How can an antibody grip a surface where exposed valine and proline lie right beside glutamates and open backbone? The nonpolar side chains need cover, while the polar groups need partners to replace the water they lose. That was the problem posed by this site on a halobacterial output domain-containing protein from Haloterrigena.

The target sequence: MSRSQSSPITTEVVKEVAEQENVEPVELPPLYNAVDPASLEDLFDSSNSDVQVTFSYLEYQITVSDSGSIEVSLTQ

The starting antibody Fv: VH: QVQLQESGPGLVAPSQSLSITCTVSGFSLLYYNVNWVRQPPGKGLEWLGMITDNDRRNYNSALKSRLSISKDNSKSQVFLKMNSLHTDDTARYYCARVGYDTLLYWGQGTTLTVSS VL: DIVLTQSPASLSASVGETVTITCRASGNIYDDLAWYQQKQGKSPQLLVYSADDLLDGVPSRFSGSGSGTQYSLKINSLQPEDFGSYYCQHVDQYKVTFGGGTKLEIK

Co-folded model of the target and the binder:
């Protein structure tokens, strides 16, 4: 609750999926199995335009943007 | 119920090889990474290495030349092999499931003694 | 590579006291730090993740804090069942790093 959007976006992805799964984040597999978190952060830091990245994590399709928005949808 | 259980030889002579099996249940090795950690008697925890859901491996750099980790997804088993054992390798060996950024689930560990 | 330096290495305290264990990282770890308790003869047990998130079922007398390179585990009103060893831990993608541990002994 007091945590802001200043947390690394990868942490926010895991927490959002944990809410969807109704489990604690520590129950989920690490995000680096699905996407390289450092590369994702670097891409957003260096971009001057709207950039979106989409990847699969568990049964979800995750779309993140350089604005910090996170979309989580169930694949198939 | 997530469970991990290690089994190994107990006692091994120096210069020989160690093989330890981690049998897992309650989760799929297709989604989760497994780590190996050891603890010498009276000492701290030492990470040995890990194998990912898609068979990527990484090892403690000081031990890398002697370590091999593999798995069999269909048997729900992860294997640790260590060559050229020394008495300093005497320890309790754990497998653990890595979650988000933590090792939430641990096996009970198996003791290896390296002695002549 | 991140190195975690735990202090103190050992600590003696009485029941009812408040104790604090520290963990210093060699670089910014962005709150990606966990704390474990290990009782003699047992596997480590997770207490705190993400620096200050208490795992469900862990007594509220335990708390984690810190940011950047400096982190702490605090135990308020120490109980007899709290003595054992404590470890901090960080994972950097495919590598796991543990602190050297703190042995907490009851007087």
């Amino acid at each position: 609750m007091s945590r802001s959007q200043s947390s690394p976006i990868t942490t926010e992805v895991v927490k959002e999926v944990a809410e969807q799964e109704n489990v604690e984040p520590v129950e989920l597999p690490p995000l680096y199995n699905a996407v390289d978190p450092a590369s994702l952060e670097d891409l957003f830091d260096s971009s001057n335009s709207d950039v979106q990245v989409t990847f699969s994590y568990l049964e979800y399709q995750i779309t993140v943007s350089d604005s910090g928005s996170i979309e989580v949808s169930l694949t198939q | 119920q997530v469970q991990l259980q290690e089994s190994g030889p107990g006692l091994v002579a120096p210069s020989q090889s160690l093989s330890i099996t981690c049998t897992v249940s309650g989760f799929s090795l297709l989604y989760y990474n497994v780590n190996w950690v050891r603890q010498p008697p009276g000492k701290g925890l030492e990470w040995l290495g890990m194998i990912t859901d898609n068979d990527r491996r990484n090892y403690n750099s000081a031990l890398k030349s002697r370590l091999s980790i593999s798995k069999d997804n269909s048997k729900s088993q992860v294997f640790l092999k260590m060559n050229s054992l020394h008495t300093d390798d005497t320890a309790r060996y754990y497998c653990a499931r890595v979650g988000y950024d933590t090792l939430l689930y641990w096996g009970q560990g198996t003791t290896l003694t390296v002695s002549s | 590579d991140i190195v975690l330096t735990q202090s103190p290495a050992s600590l003696s305290a009485s029941v009812g006291e408040t104790v604090t264990i520290t963990c210093r990282a060699s670089g910014n770890i962005y709150d990606d730090l966990a704390w474990y308790q290990q009782k003699q003869g047992k596997s480590p047990q997770l207490l705190v993740y993400s620096a200050d998130d208490l795992l469900d079922g862990v007594p509220s007398r335990f708390s984690g804090s810190g940011s950047g390179t400096q982190y702490s585990l605090k135990i308020n009103s120490l109980q007899p069942e709290d003595f054992g060893s404590y470890y901090c831990q960080h994972v950097d993608q495919y590598k796991v790093t543990f602190g050297g541990g703190t042995k907490l002994e009851i007087k």

All structures and outcomes here were computed rather than measured, so the predicted effects on binding may be mistaken. Numbering runs sequentially along each chain, and antibody residues carry a VH or VL label.

At the start, VH CDR-H3 lay along the target's P25 to P30, with VH R97 forming a salt bridge to its E27. VL framework residues covered the target's P25 and V26, and VL CDR-L3 met its Y32. Each step added mutations to the best design so far, the baseline.

The first step was VH L104N with VL D92A. The leucine had rested on the target's V26 and E27, while the aspartate had no steady contact. The modelled interface improved, and this became the baseline. VH N104 still lay against V26 and now hydrogen-bonded to its backbone, whereas VL A92 made no lasting contact. An amide plausibly suited that exposed backbone, though the two mutations shared the credit.

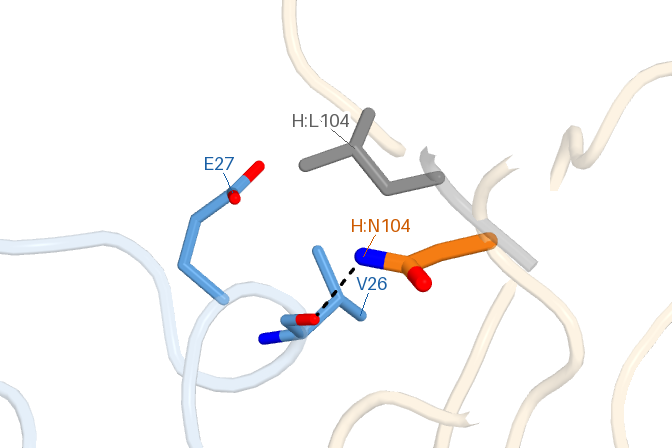
VH L104N beside target V26 and E27, with the old side chain gray, the new one orange and target residues blue. Dashes in these pictures mark polar contacts in a single prediction; the description keeps to bonds found in a majority of the models.

Next came VH Y31H/Y100F/N104D. VH Y31 had grazed the target's P29 and N33, VH Y100 had hydrogen-bonded to T11 and packed on V14 and P25, and VH N104 had held V26. The combination was predicted to be damaging. The histidine skimmed P29, and the phenylalanine kept nonpolar and backbone contacts but lacked the hydroxyl bond. VH D104 lost the bond to V26, and VH R97 and Y105 let go of E27, perhaps because the new carboxylate repelled that glutamate.

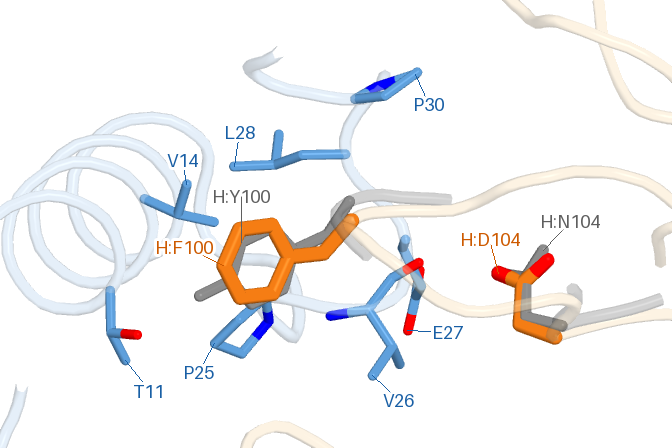
VH Y100F/N104D with target T11, V14, P25 to L28 and P30.

VH G99A with VL Y94I replaced a glycine lying lightly against the target's V26 and L28, and a tyrosine that packed on its Y32 and bonded to that residue's backbone. The modelled interface deteriorated. The isoleucine kept only the packing, the alanine made glancing contacts, and VH Y100 lost its bond to T11. Even a methyl group may have disturbed the loop.

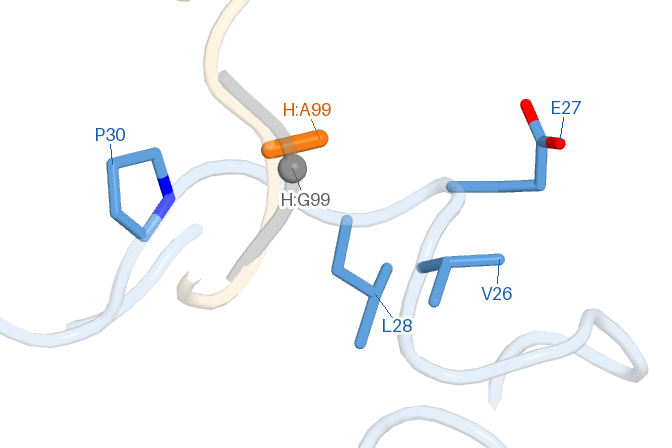
VH G99A with target V26, E27, L28 and P30.

In VL Y49K/D56H, the tyrosine had covered the target's P25 and V26, and the aspartate had sat against E24 despite their like charges. This was predicted to be severely damaging, and no reliable pose emerged. Relieving repulsion looked sensible on paper, but losing the aromatic cover may have cost much more.

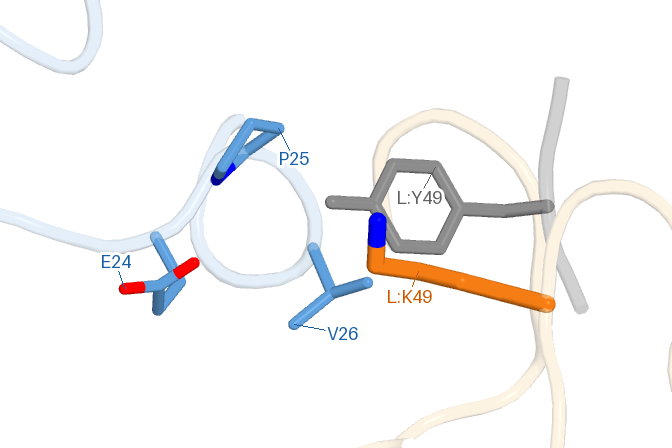
The VL Y49K site with target E24, P25 and V26.

VH G99Y/Y105R changed the glycine near the target's V26 and L28, along with a tyrosine that packed on and hydrogen-bonded to E27. The modelled interface deteriorated sharply, leaving no trustworthy arrangement to inspect. A ring in place of glycine may simply not have fitted, although the arginine could also have contributed.

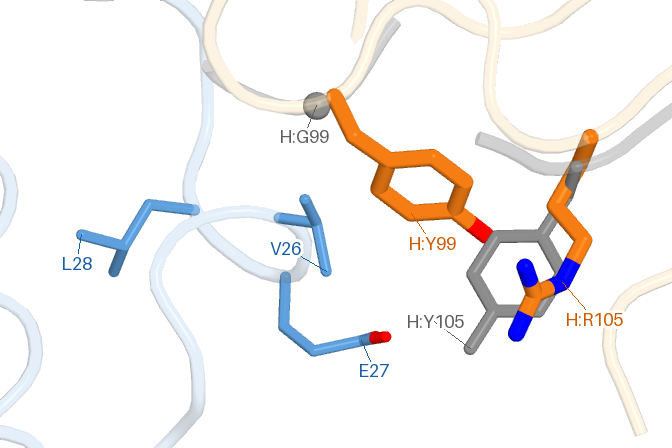
The VH G99Y/Y105R sites with target V26, E27 and L28.

The following step combined VH N33D/D53N with VL Q93V. VH N33 had hydrogen-bonded to the target's N33, VH D53 had brushed that same residue, and VL Q93 had leaned on the target's D36. The set was predicted to be advantageous and became the baseline. VH D33 bonded to the target's Y32 and N33, and VH N53 also engaged its N33. VL V93 packed on the target's R3, Q5 and Y32 and paired backbone to backbone with R3. Better polar matching and a new hold on the N-terminal tail probably both helped.

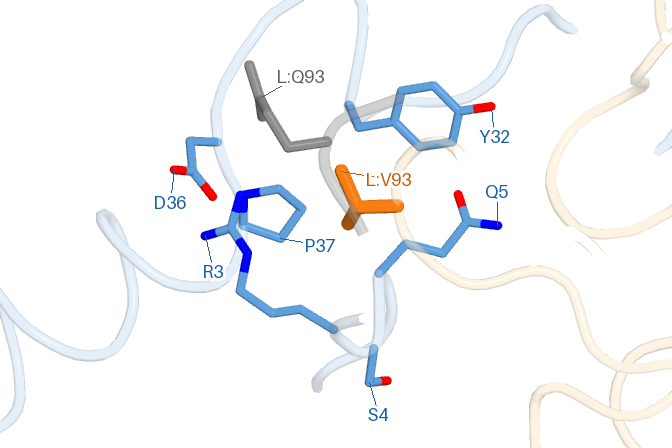
VL Q93V with target R3, S4, Q5, Y32, D36 and P37.

VH Y32V/Y105I removed two tyrosines. The first had bonded to the backbone of the target's E27 and covered L28 and P29, and the second had held E27 itself. The pair was predicted to be tolerated, with no gain, so the baseline stayed. Neither replacement kept a steady contact, the pose shifted, and the VH R97 salt bridge vanished. New contacts from VL Y30 to the target's P8, E41 and D42 may have compensated.

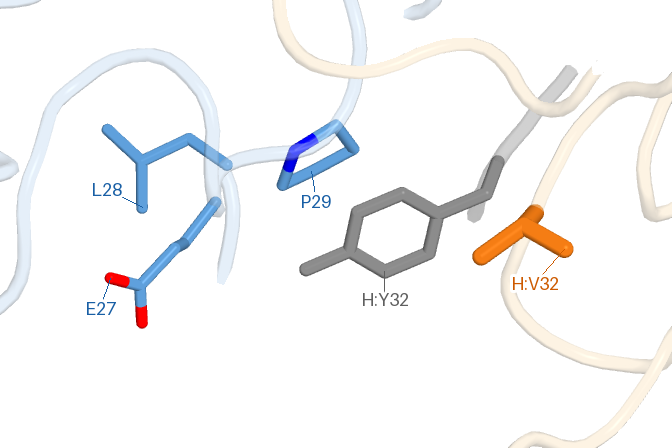
VH Y32V with target E27, L28 and P29.

Then came VH Y31I/V98G, at a tyrosine that skimmed the target's P29 and N33 and a valine that rested on P30. The modelled interface improved, giving a new baseline. VH I31 settled onto P29, VH G98 hardly reached P30, and VH R97 regained a bond to the E27 backbone it had made at the start. Isoleucine plausibly fitted the proline ring better, while glycine may have let the loop relax.

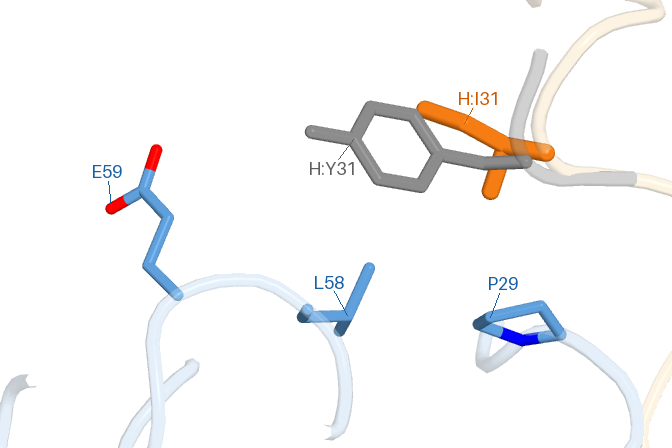
VH Y31I with target P29, L58 and E59.

VH D101N with VL K95S altered residues at the fringe of the target's tail, the aspartate near Q5 and S6 and the lysine near S2. The modelled interface was essentially unchanged, and the baseline stood. VH N101 hydrogen-bonded to Q5 and S6, while the serine remained marginal. Bonds to a presumably mobile tail may have been worth little more than bonds to water.

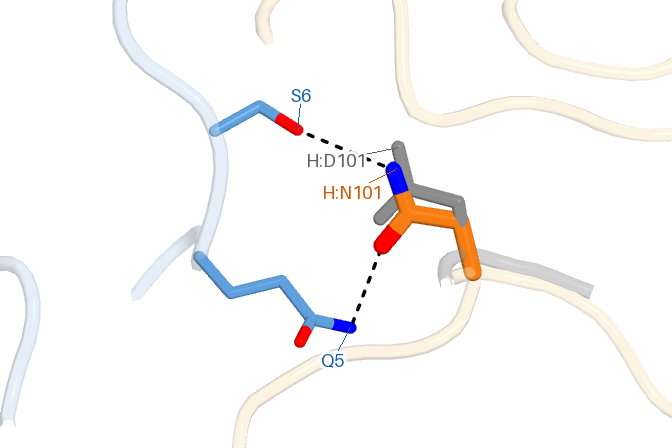
VH D101N with target Q5 and S6.

With VL D32V/L55K, the aspartate had touched the target's S6 and the leucine had just reached E24 and V26. These mutations were predicted to be tolerated but were not kept. VL K55 formed a salt bridge with E24 and packed on V26. However, VL V32 lost S6 and VL V93 lost its backbone pairing with R3, so gains and losses may have cancelled.

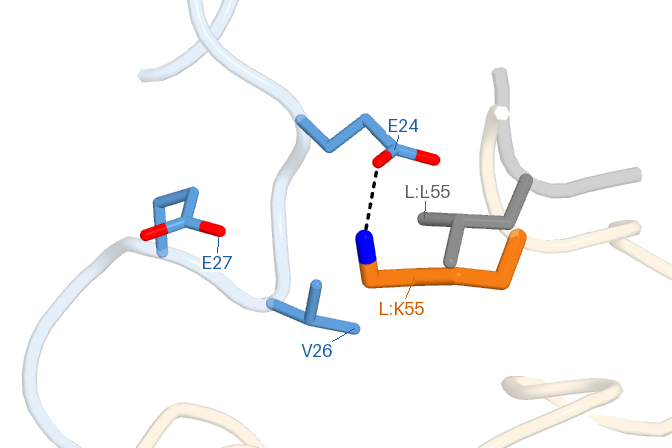
VL L55K with target E24, V26 and E27.

VL D32V/D53I again replaced the aspartate on the target's S6, along with another that had no regular partner. The modelled interface neither improved nor deteriorated, leaving the baseline in place. This time the valine did rest on S6, and the isoleucine found nothing to hold. Neither charge seemed important.

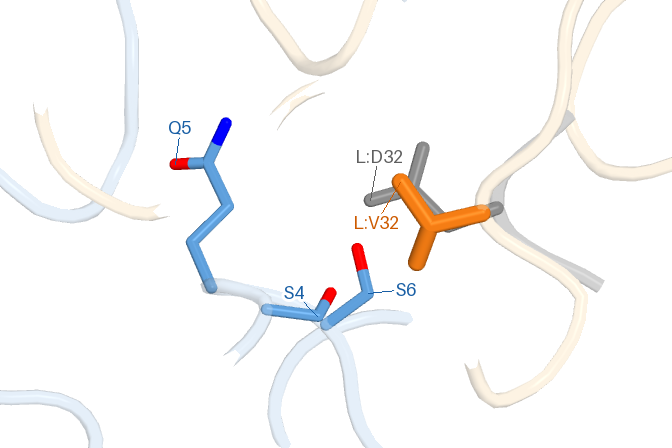
VL D32V with target S4, Q5 and S6.

VH D33P was paired with VL L55A. The aspartate had packed on the target's P30 and bonded to its Y32 and N33, and the leucine had lain at the edge of E24 and V26. The prediction was that this was damaging. Proline kept the P30 contact but could not supply those hydrogen bonds, the likeliest cost. The alanine only brushed E24, and VL Y49 lost its bond to that glutamate.

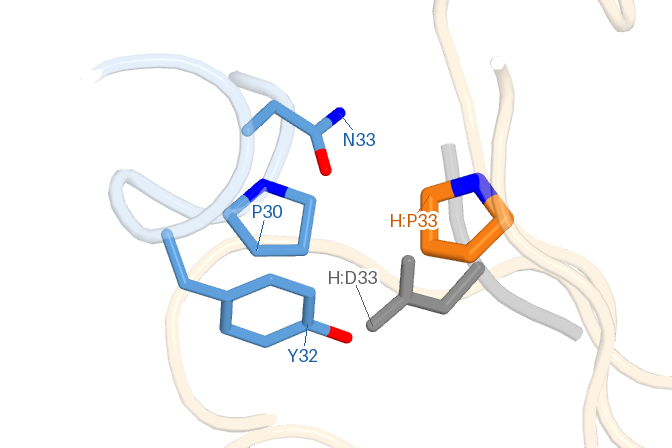
VH D33P with target P30, Y32 and N33.

VH G98N with VL D32Y enlarged the glycine near the target's P30 and the aspartate on its S6. Both together were predicted to be tolerated, without displacing the baseline. VH N98 packed on P30 and bonded to the target's Y32, while VL Y32 reached T10 and P37. Meanwhile VH N53 released the target's N33 and VH R97 lost the E27 backbone, which suggested an even trade.

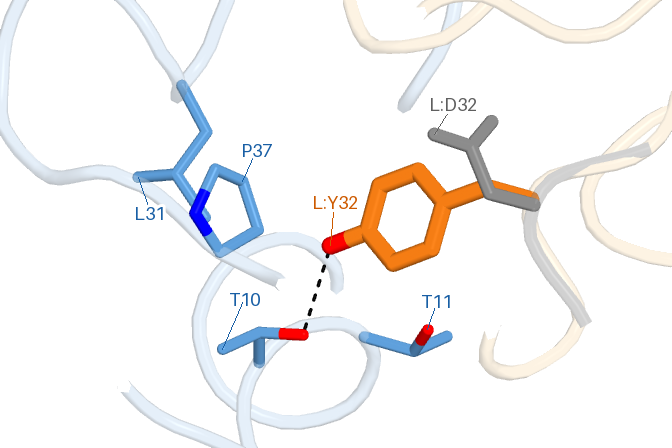
VL D32Y with target T10, T11, L31 and P37, the old binder laid onto the new pose.

VH D33I/Y100F/D101I made three positions less polar. VH D33 had bonded to the target's Y32 and N33, VH Y100 now bonded to S6 and packed on Q5 and V14, and VH D101 had grazed the tail. The modelled interface deteriorated. VH I33 packed on the target's P30 and Y32, VH F100 lay on T11, V14 and P25, and VH I101 made no steady contact. Nonpolar packing apparently did not repay the lost hydrogen bonds.

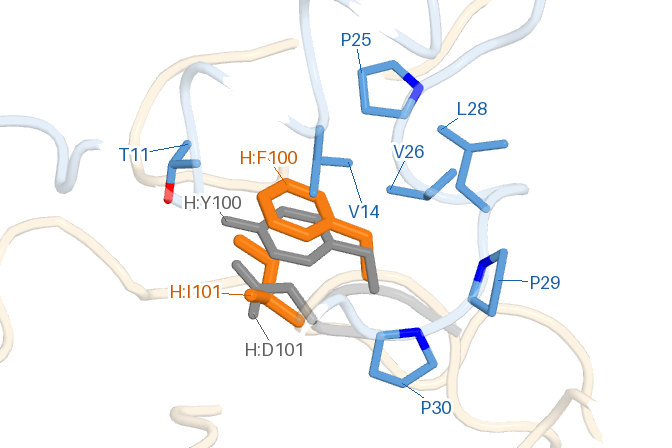
VH Y100F/D101I with target T11, V14, P25, V26 and L28 to P30.

VH D101E with VL A92F lengthened two residues that had only skirted the target's tail, the alanine also lying near its Y32. The modelled interface held level, and so the baseline remained. Neither new side chain found a lasting partner, and VL V93 lost its backbone bond to R3. These positions seemed to contribute little directly.

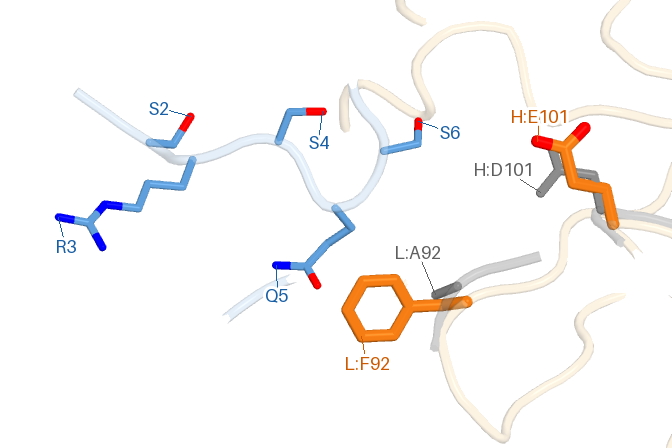
VL A92F and VH D101E with target S2 to S6.

VH T52S then joined VL D32V/L55K. The threonine had been in faint contact with the target's N33, the aspartate on S6, and the leucine near E24 and V26. The trio was predicted to be tolerated and was not carried forward. The lysine's salt bridge to E24 returned, as did the losses at S6 and R3. Serine behaved like threonine, so the missing methyl evidently mattered little.

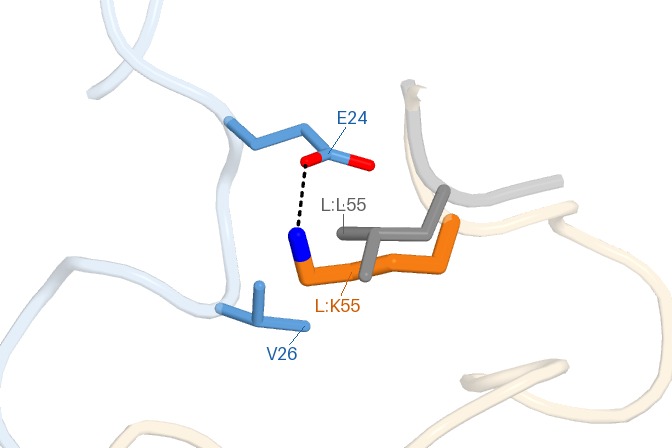
VL L55K with target E24 and V26.

In VH Y32N/Y100F with VL K95Y, VH Y32 had held the target's E27 to P29, VH Y100 had bonded to S6, and the lysine had brushed S2. The modelled interface deteriorated. VH N32 barely reached P29, VL Y95 packed on S2, and VH F100 again lay on T11, V14 and P25 without a side-chain hydrogen bond. Every design containing VH Y100F had fared worse, which implicated the hydroxyl, although that mutation was never tested alone.

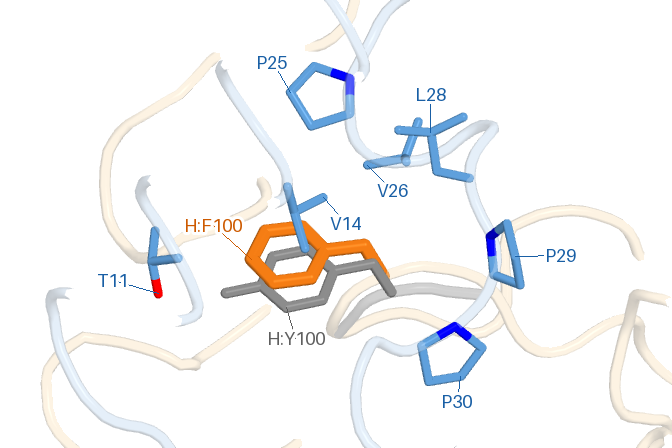
VH Y100F with target T11, V14, P25, V26 and L28 to P30.

VH G98Q/G99P with VL Y94G replaced the glycines lying lightly along the target's V26 to P30, and the tyrosine on its Y32. This was predicted to be highly damaging. The glutamine hardly touched P30 and VL G94 lost the target's Y32. VH P99 packed on V26, but VH N104 came off it and VH R97 lost its backbone bond to E27. Proline probably constrained a loop that needed glycine, compounding the loss of the ring.

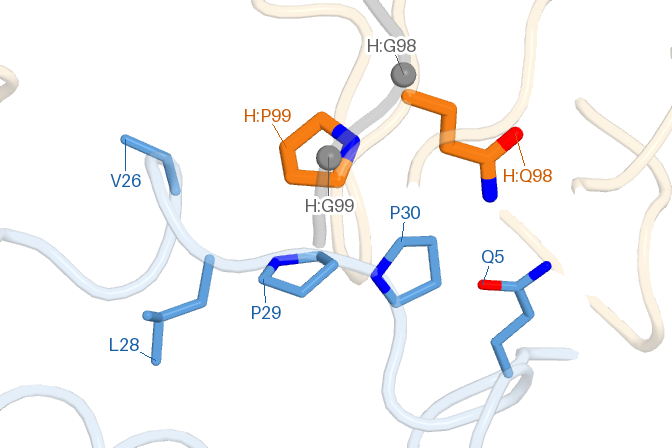
VH G98Q/G99P with target Q5, V26 and L28 to P30.

The best design overall therefore carried VH Y31I/N33D/D53N/V98G/L104N and VL D92A/Q93V. Its modelled interface was confidently placed and greatly improved over the start.

Its sequence: VH: QVQLQESGPGLVAPSQSLSITCTVSGFSLLIYDVNWVRQPPGKGLEWLGMITNNDRRNYNSALKSRLSISKDNSKSQVFLKMNSLHTDDTARYYCARGGYDTLNYWGQGTTLTVSS VL: DIVLTQSPASLSASVGETVTITCRASGNIYDDLAWYQQKQGKSPQLLVYSADDLLDGVPSRFSGSGSGTQYSLKINSLQPEDFGSYYCQHVAVYKVTFGGGTKLEIK

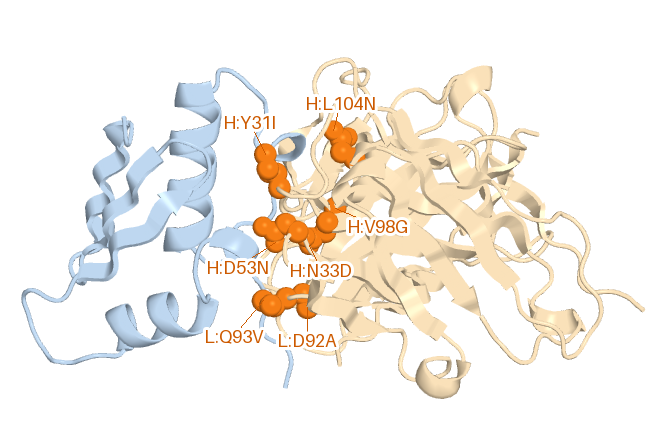
The whole final complex, target pale blue and binder pale orange, with side chains that differ from the start as orange spheres.

So what did this target want? The predictions favored covering its P25, V26 and P29 with nonpolar surface, from VL Y49, VL L46 and VH I31, while giving nearby polar groups partners. VH R97 paired with the target's E27, supported by VH Y32 and Y105, though those tyrosines could be traded for another pose. VH Y100 combined packing, a hydroxyl and a backbone bond to L28, and neutral VH N104 sat against V26. Around the target's Y32 and N33, the preferred arrangement was hydrogen bonding from VH D33 and N53, with packing from VL V93 and Y94.

Since mutations always came in groups, the warnings were inferences too. The predictions argued against anything larger than glycine at VH 99, phenylalanine at VH 100, an acid at VH 104, nonpolar residues at VH 33, and giving up the tyrosines at VL 49 and 94. Further contacts to the target's tail, or a salt bridge to its E24, brought no predicted gain. What the models favored was a close fit along the target's P25 to N33, with its hydrogen bonds kept intact.